# Antibody Fv variants against a DUF4258 domain-containing protein

Target, a DUF4258 domain-containing protein from Pseudomonadota: MDYRLTPHAAARIAERAIPADWLDATLQEPGQLVELANPRCEYRRVFVRGGRRLLLRVVCEGDLVITALLTSKLAKYGVPES

Starting Fv, heavy and light variable domains: VH: QVQLVQSGAEVKKPGESVKVSCKASGYTFIDYAIHWVRQAPGQGLEWMGWIDPEIDETQYNEKFKGRVTITADKSTSTAYMELSSLRSEDTAVYYCARGEDGLDYWGQGTTVTVSS VL: DIQMTQSPSSLSASVGDRVTITCKASQNINDDLAWYQQKPGKAPKLLISSVNKLHSGVPSRFSGSGSGTDFTLTISSLQPEDFATYFCQQDYKNPYTFGQGTKVEIK

A model of the two together, with the target as the first chain:
Amino acid sequence: MDYRLTPHAAARIAERAIPADWLDATLQEPGQLVELANPRCEYRRVFVRGGRRLLLRVVCEGDLVITALLTSKLAKYGVPES
Amino acid sequence: QVQLVQSGAEVKKPGESVKVSCKASGYTFIDYAIHWVRQAPGQGLEWMGWIDPEIDETQYNEKFKGRVTITADKSTSTAYMELSSLRSEDTAVYYCARGEDGLDYWGQGTTVTVSS
Amino acid sequence: DIQMTQSPSSLSASVGDRVTITCKASQNINDDLAWYQQKPGKAPKLLISSVNKLHSGVPSRFSGSGSGTDFTLTISSLQPEDFATYFCQQDYKNPYTFGQGTKVEIK
């Protein structure tokens, strides 16, 4: 999907060192898509960096990326540990 | 220096509600979750829930299902916890705490006493 | 709910003693375990997160170890200011439960 970043989202992506290809993959082929309070959705996908599983969480309103978060706490978000 | 300052002590009757505030300073408020933890007199610690103020995401301990509401006001860097339908067993010190990996900074605690 | 069981519930020790407190989870929590110190009338204070990550400003006599379900807090040489109650907490799965506490008292 084509998408746009808010200034806040762009800052978080840079600050959290989120690769552009991870963001693209999460929005095009998410492992999970979660509906939040309308009109928000959250796209989730697991990646591996340095032998560690990480969950990328991308919060959107339509094609507008509001923020992106990166966490190693996969169980908190209903992702199997293995 | 990171600081969490809570509202003052409350005395309530059964069936009433209480709303405790937690004002954060010394860091960027939306960068960290705020948790709420309570401690009844002479007892251990009980996790109540948390909020991520960046996206207003919350989780609650199901034990308090329907009675606890956690909110945040980004403009004042303040988190709130409201507990409704109070019972005598809700008498406790209520703490807010910041953290992503462990609860690294805690408020001073707010004593809520529920008595008839 | 994941039950966190601490042992012992209380202990008496002298300044200079090595103290070991254990925390057992009712199921695997990976490394999602923290240790806190609490003195009477005060908020808890973070000592260790992620099993063995010493929090800034915490003396090096505190250490943590373990994985999965069995975890240990060790105080290598007990000091007068270490007489307190200690709690473990898991943050693996909601509700993020605490252990019942271990009171460390002067002998």

The site on the target took in helical residues His8, Arg12, Arg16, Ala75, Lys76 and Tyr77, strand residues Arg40, Arg52, Arg57, Val59, Thr67 and Leu69, and loop residues Lys73 and Glu81. All structures were computed, and the effect of each change was inferred from prediction rather than measured.

Binder residues are labelled heavy or light and numbered sequentially along each chain, without an antibody numbering scheme. Each variant was made from the reference, meaning the best design up to that point, and compared with it. The first reference was the starting Fv, which could not be placed reliably on the target.

## The heavy and light CDR loops

Set against the reference, the heavy Ile55→Trp variant was predicted to bind less well. A branched aliphatic side chain in CDR-H2 became a large aromatic one. Neither design had a dependable placement, so no contact explained the result.

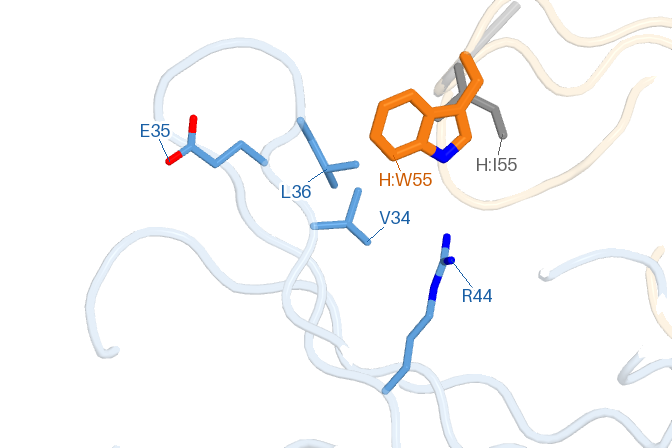
Heavy Ile55→Trp with target Val34, Glu35, Leu36 and Arg44, the old binder laid onto the new pose, with the old side chain gray, the new one orange and target residues blue. The close-ups each come from a single predicted structure, whose polar contacts are dashed; the text counts only contacts that most of the models share.

The binder with heavy Asp31→Glu/heavy Ile55→Leu/light Tyr96→Trp underperformed the reference in the prediction. These changes in CDR-H1, H2 and L3 kept each residue's acidic, aliphatic or aromatic character while altering its shape. The docking stayed uncertain, and none could be singled out.

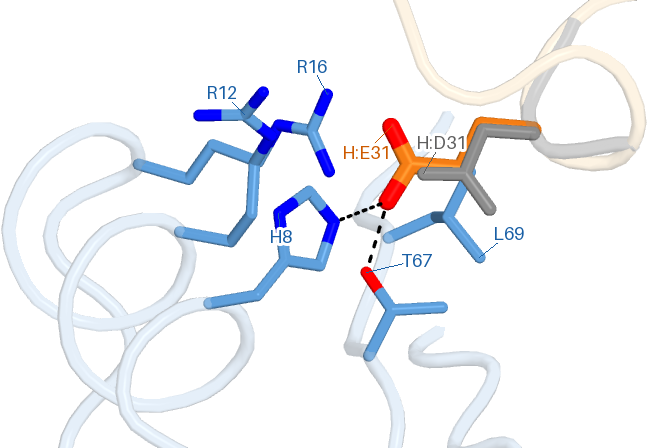
Heavy Asp31→Glu with target His8, Arg12, Arg16, Thr67 and Leu69, the old binder laid onto the new pose.

With heavy Ile30→Thr/light Asn30→Asp in place, predicted binding fell. CDR-H1 became more polar and CDR-L1 gained a negative charge. An extra acid might have suited a site rich in arginine and lysine, but no reliable pairing emerged.

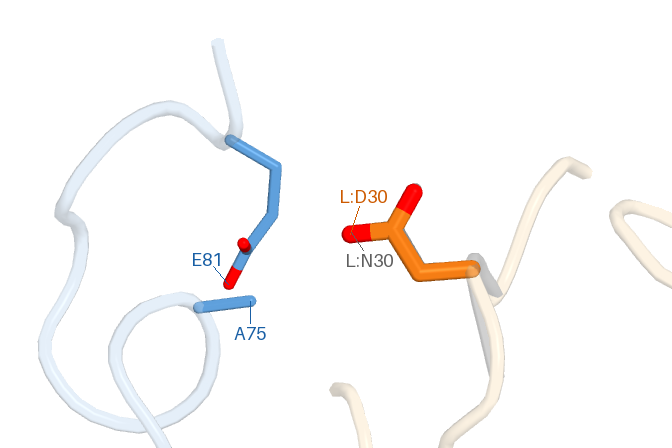
Light Asn30→Asp with target Ala75 and Glu81, the old binder laid onto the new pose.

For heavy Glu54→His/heavy Glu100→Tyr/light Tyr96→Gln, modelled binding worsened. Rings replaced acids in CDR-H2 and H3, and an amide replaced a ring in CDR-L3. Losing negative charge may have been unhelpful against a basic site, although there were no trustworthy contacts to check.

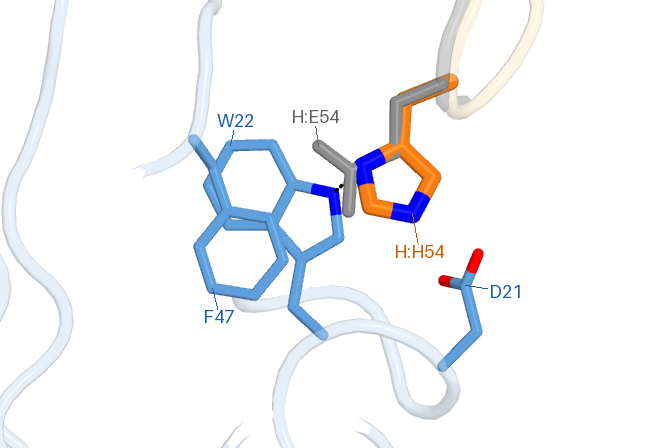
Heavy Glu54→His with target Asp21, Trp22 and Phe47, the old binder laid onto the new pose.

In the model, heavy Glu54→Gln/heavy Gln59→Arg/light Tyr96→Phe appeared to leave the binder worse at binding the target. CDR-H2 lost an acid and gained a base, while the CDR-L3 ring lost its hydroxyl. The shift toward positive charge was again a possible cause, but the placement remained unresolved.

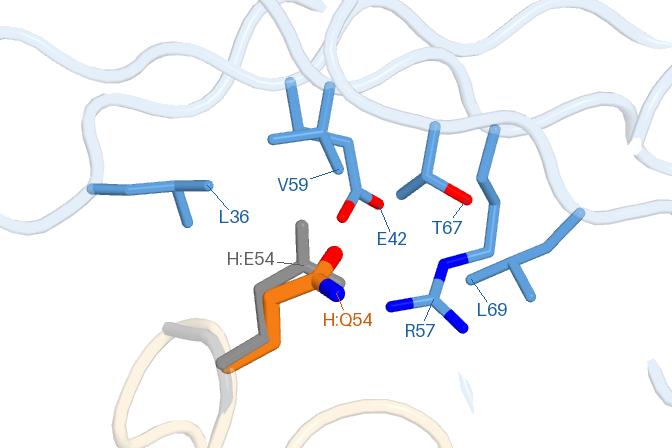
Heavy Glu54→Gln with target Leu36, Glu42, Arg57, Val59, Thr67 and Leu69, the old binder laid onto the new pose.

The light Lys53→Gly variant was computed to be an inferior binder to the reference. It removed a positive charge from CDR-L2 and allowed the backbone more freedom. No contacts accounted for this, but making the Fv less positive was evidently not enough in itself.

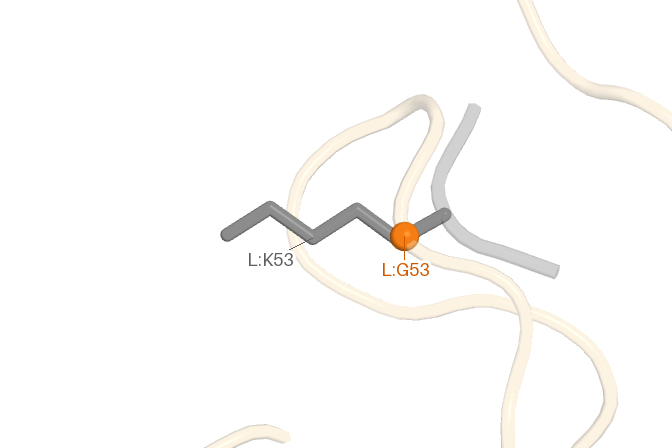
Light Lys53→Gly, with no target residue near enough to be drawn.

The binder carrying heavy Ile55→Leu/light Asp32→Gly/light Tyr92→Phe was expected to fall short of the reference. Alongside conservative swaps in CDR-H2 and L3, it gave up an acidic side chain in CDR-L1. With the orientation still in doubt, their effects could not be separated.

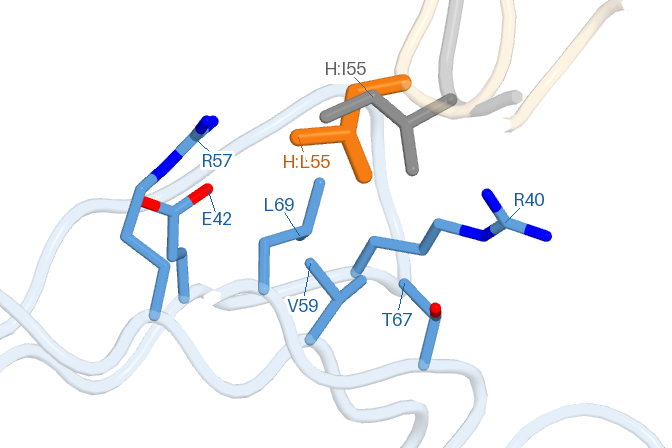
Heavy Ile55→Leu with target Arg40, Glu42, Arg57, Val59, Thr67 and Leu69.

With heavy Asp52→Asn/light Asp32→Glu/light Tyr92→Phe, modelled binding dropped. A CDR-H2 acid became an amide of similar size, the CDR-L1 acid was lengthened, and a hydroxyl left CDR-L3. These modest changes yielded no settled interface to interpret.

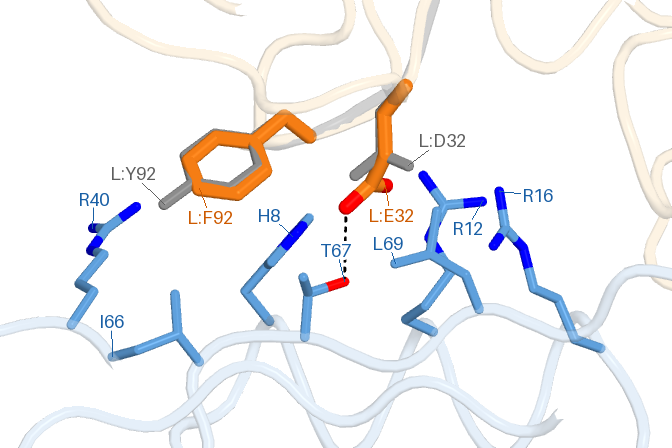
Light Tyr92→Phe/light Asp32→Glu with target His8, Arg12, Arg16, Arg40, Thr67 and Leu69, the old binder laid onto the new pose.

The predicted consequence of heavy Glu100→Arg/heavy Asp101→Thr/light Asn30→Tyr was weaker binding. CDR-H3 traded neighbouring acids for a base and a neutral residue, and CDR-L1 gained a ring. Repulsion from the basic site was plausible, but the docking was too uncertain to show it.

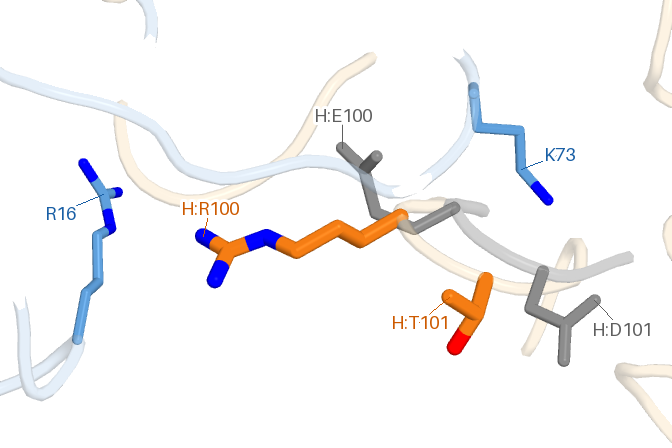
Heavy Glu100→Arg/heavy Asp101→Thr with target Arg16 and Lys73.

Heavy Ile55→Pro/light Tyr96→Phe appeared, in the model, to make the Fv a poorer binder. Proline restricts the backbone and may have reshaped CDR-H2, while phenylalanine lacks tyrosine's hydrogen-bonding group. Neither idea could be tied to a contact.

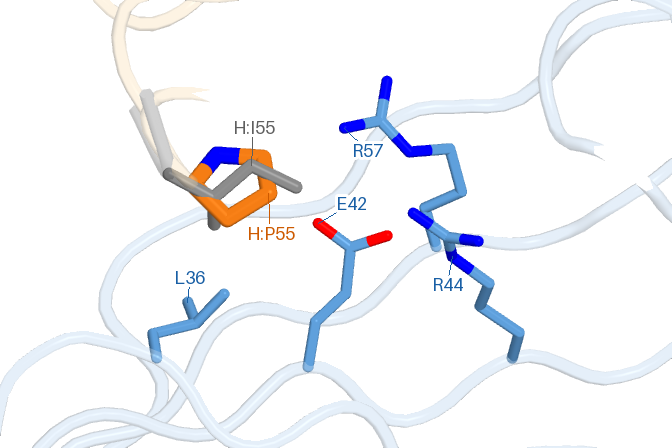
Heavy Ile55→Pro with target Leu36, Glu42, Arg44 and Arg57, the old binder laid onto the new pose.

Compared with the reference, the heavy Glu100→Ala/light Asn30→Gly/light Asp91→Ser variant had inferior predicted binding. Side chains shrank in CDR-H3, L1 and L3, and two acids were lost. That left less to offer the target's basic residues, though the complex was too poorly defined to confirm this as the cause.

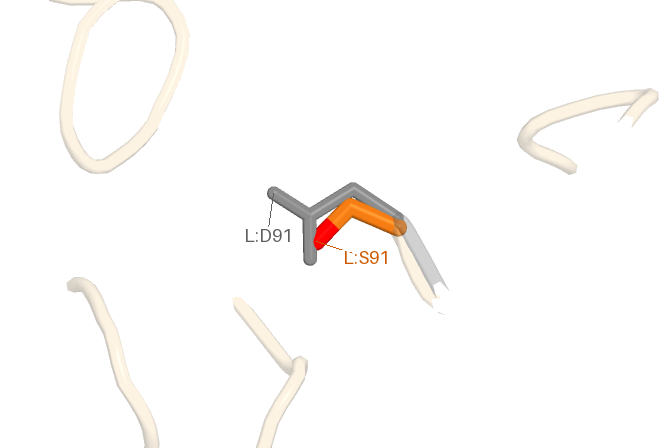
Light Asp91→Ser, the old binder laid onto the new pose, with no target residue within drawing range.

The binder with heavy Ile55→Leu/light Asp91→Asn/light Tyr92→Lys was computed to underperform the reference. Besides the mild CDR-H2 swap, CDR-L3 lost a negative charge and gained a positive one, arguably a poor match for this site. It had no reliable placement either, and the starting Fv remained the reference.

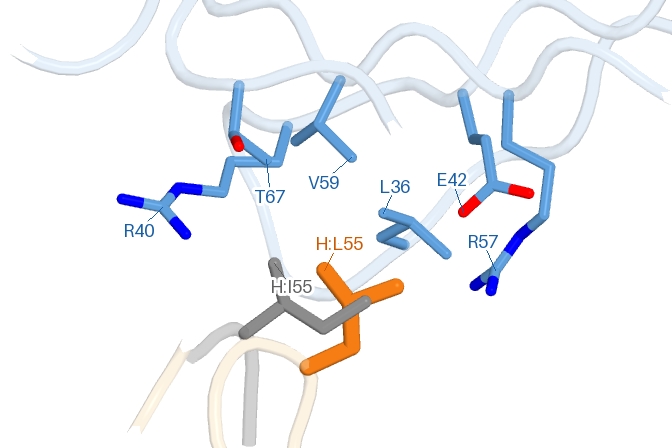
Heavy Ile55→Leu with target Leu36, Arg40, Glu42, Arg57, Val59 and Thr67.

With heavy Asp52→Phe/heavy Thr58→Ile/heavy Gly102→Ala in place, predicted binding rose. The Fv now adopted a defined position, with heavy Phe52 of CDR-H2 resting against target Leu69 on a strand. Heavy Ile58 in CDR-H2 and heavy Ala102 in CDR-H3 made no consistent contact with the target.

A phenyl ring can cover a leucine without burying a charge, which may have given the loop a foothold that neither aspartate nor the earlier asparagine provided. The other two changes could have acted through loop shape, however, and none was tested alone. All three were carried into the new reference.

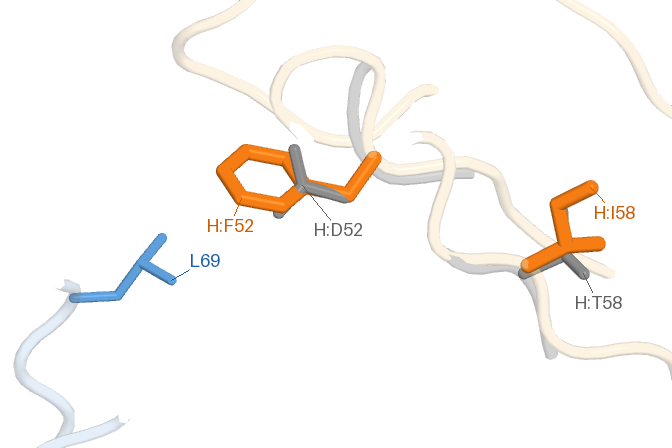
Heavy Asp52→Phe/heavy Thr58→Ile with target Leu69.

## CDR-L3 and the target's C-terminal region

For light Tyr92→Asp/light Tyr96→Glu, modelled binding improved. Light Tyr96 had lain against target Lys76, and its replacement, light Glu96, formed a salt bridge with that lysine. Light Tyr92 had touched target Ala75, whereas light Asp92 sat near target Glu81, a potentially repulsive pairing.

Nearby, light Asp91 gained a backbone hydrogen bond to target Lys76, and light Lys93 settled against target Ala75. Heavy Glu57 was no longer close to the similarly charged target Glu42, and heavy Asp101 lost its contact with target Lys73. The salt bridge looked the likelier source of the gain, although this variant could not separate the changes. Both were kept in the reference.

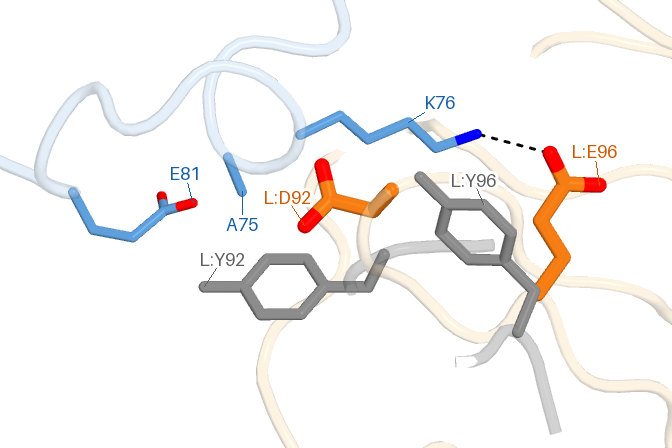
Light Tyr92→Asp/light Tyr96→Glu with target Ala75, Lys76 and Glu81.

In the model, light Glu96→Tyr left the binder far worse at binding the target. The restored ring lay against target Lys76 but could not replace the salt bridge. The backbone hydrogen bond from light Asp91 to that lysine also disappeared, while heavy Asp101 regained its contact with target Lys73.

Because light Asp92 was retained, this reversal isolated position 96. It suggested that the lysine was much better served by a charged partner than by an aromatic surface. The tryptophan, glutamine and phenylalanine tried there earlier also lacked a charge, though they had come with other changes. Light Glu96 stayed.

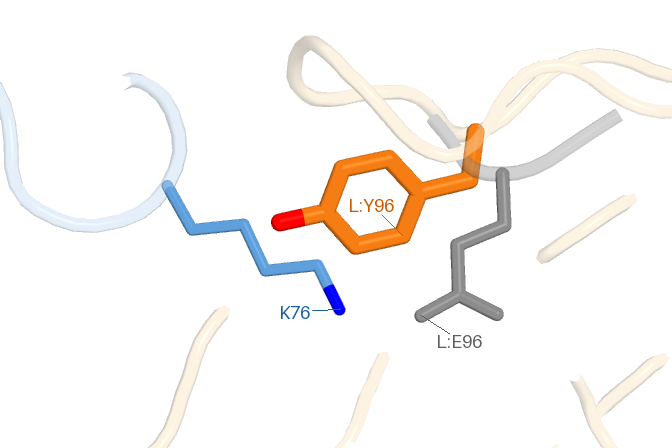
Light Glu96→Tyr with target Lys76.

## CDR-H3, CDR-H1 and neighbouring contacts

The heavy Glu100→Asn variant was predicted to bind better than the reference. Neither the acid nor the shorter, neutral amide at this CDR-H3 position touched the target consistently. The new contact arose in CDR-H2, where heavy Glu57 came to lie against target Tyr77.

The benefit was therefore presumably indirect, perhaps a shift in how the loops sat, and the contacts did not fully explain it. Tyrosine, arginine and alanine had appeared here only in combinations on the starting Fv, so they offered no clean comparison. Heavy Asn100 joined the reference.

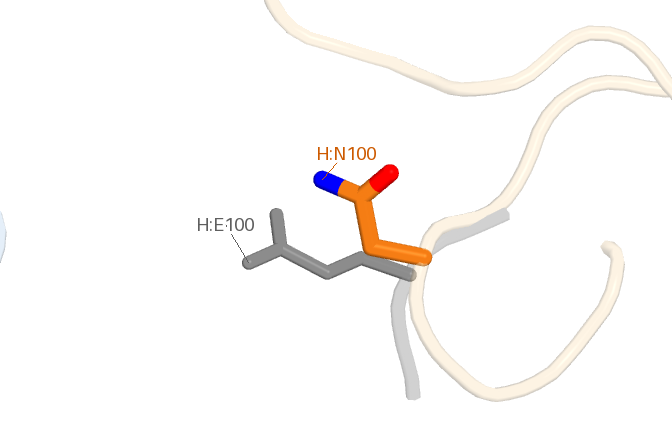
Heavy Glu100→Asn, with no target residue close enough to be drawn.

The binder with heavy Ala33→Glu fell far below the reference in predicted binding. The CDR-H1 alanine had made no lasting target contact, while the glutamate formed a salt bridge with target Lys76. Heavy Trp50 also met that lysine, and target Lys73 gained a backbone hydrogen bond with heavy Asp101 and a contact with light Asp91.

In exchange, heavy Glu57 lost its hydrogen bond to target Tyr77. Target Lys76 lost both its backbone hydrogen bond with light Asp91 and its contact with light Asn94. The larger, charged side chain seemed to have disturbed an existing arrangement that was worth more than the added salt bridge, and it was not kept.

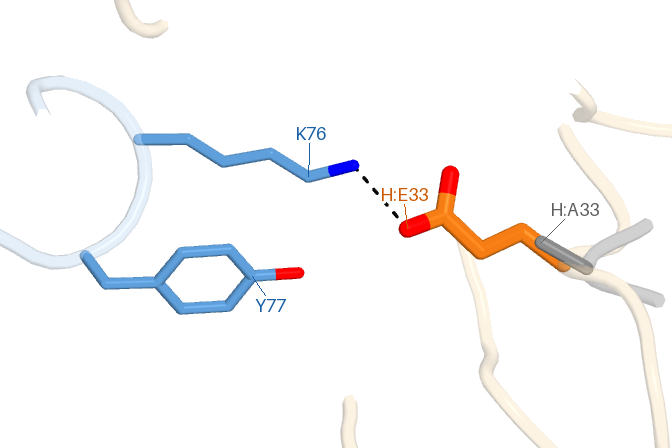
Heavy Ala33→Glu with target Lys76 and Tyr77.

With heavy Ala33→Glu/light Asp92→Tyr in place, computed binding fell. Here heavy Glu33 found no steady partner on the target. Light Tyr92 lay against target Ala75 and Glu81, removing the acid-to-acid approach of light Asp92, but light Lys93 lost its salt bridge with target Glu81. Heavy Glu57 lost both its hydrogen bond and its packing with target Tyr77.

Both variants containing heavy Glu33 thus lost that hydrogen bond, with or without a new salt bridge, which pointed to disruption of neighbouring contacts as the shared problem. The drop was smaller with light Tyr92 present, so light Asp92 was not established as the better residue. Neither change was carried forward.

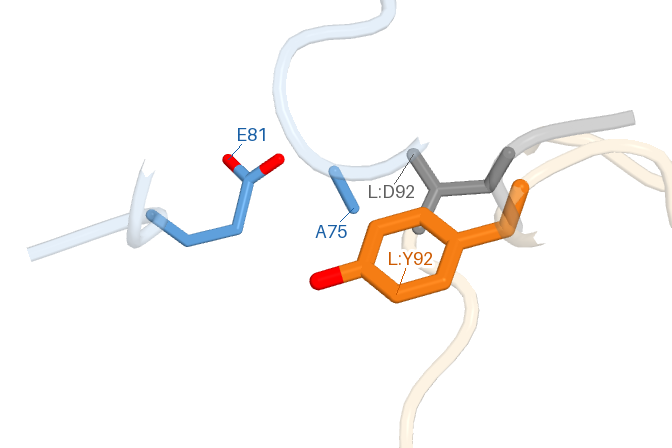
Light Asp92→Tyr with target Ala75 and Glu81.

## The whole interface

The best design overall combined heavy Asp52→Phe/Thr58→Ile/Glu100→Asn/Gly102→Ala with light Tyr92→Asp/Tyr96→Glu. It was predicted to bind far better than the starting Fv, with a confidently modelled interface.

Its sequence: VH: QVQLVQSGAEVKKPGESVKVSCKASGYTFIDYAIHWVRQAPGQGLEWMGWIFPEIDEIQYNEKFKGRVTITADKSTSTAYMELSSLRSEDTAVYYCARGNDALDYWGQGTTVTVSS VL: DIQMTQSPSSLSASVGDRVTITCKASQNINDDLAWYQQKPGKAPKLLISSVNKLHSGVPSRFSGSGSGTDFTLTISSLQPEDFATYFCQQDDKNPETFGQGTKVEIK

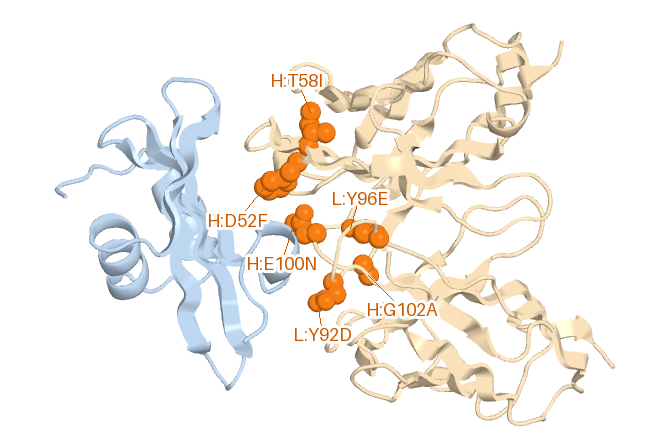
The whole final complex, with the target pale blue, the binder pale orange and side chains that differ from the start as orange spheres.

The predictions favoured well-placed acids facing the target's basic residues. The clearest case was light Glu96, paired with target Lys76 and supported by light Asn94 and the light Asp91 backbone hydrogen bond. Light Asp32 and Asp91 formed salt bridges with target Lys73, as did light Asp31 with target Arg52.

On the heavy side, heavy Asp31 paired with target Arg12. Heavy Glu54 bridged target Arg12 and Arg16 and hydrogen bonded to target His8 and Thr67. Heavy Glu57 joined target Arg57 and Tyr77. These acids came from the starting Fv, and none was changed alone.

Elsewhere the predictions favoured a hydrophobic ring at heavy 52 over target Leu69, with the caveat that it arrived alongside heavy Ile58 and Ala102. They also favoured asparagine over glutamate at heavy 100. Basic light Lys93 complemented target Glu81 and touched target Ala75, while light Asp92, close to that same glutamate, remained an open question.

The predictions argued against replacing the acid at light 96 with tyrosine, against enlarging heavy Ala33 to glutamate, and more generally against adding a salt bridge at the expense of the existing contacts around target Lys76 and Tyr77.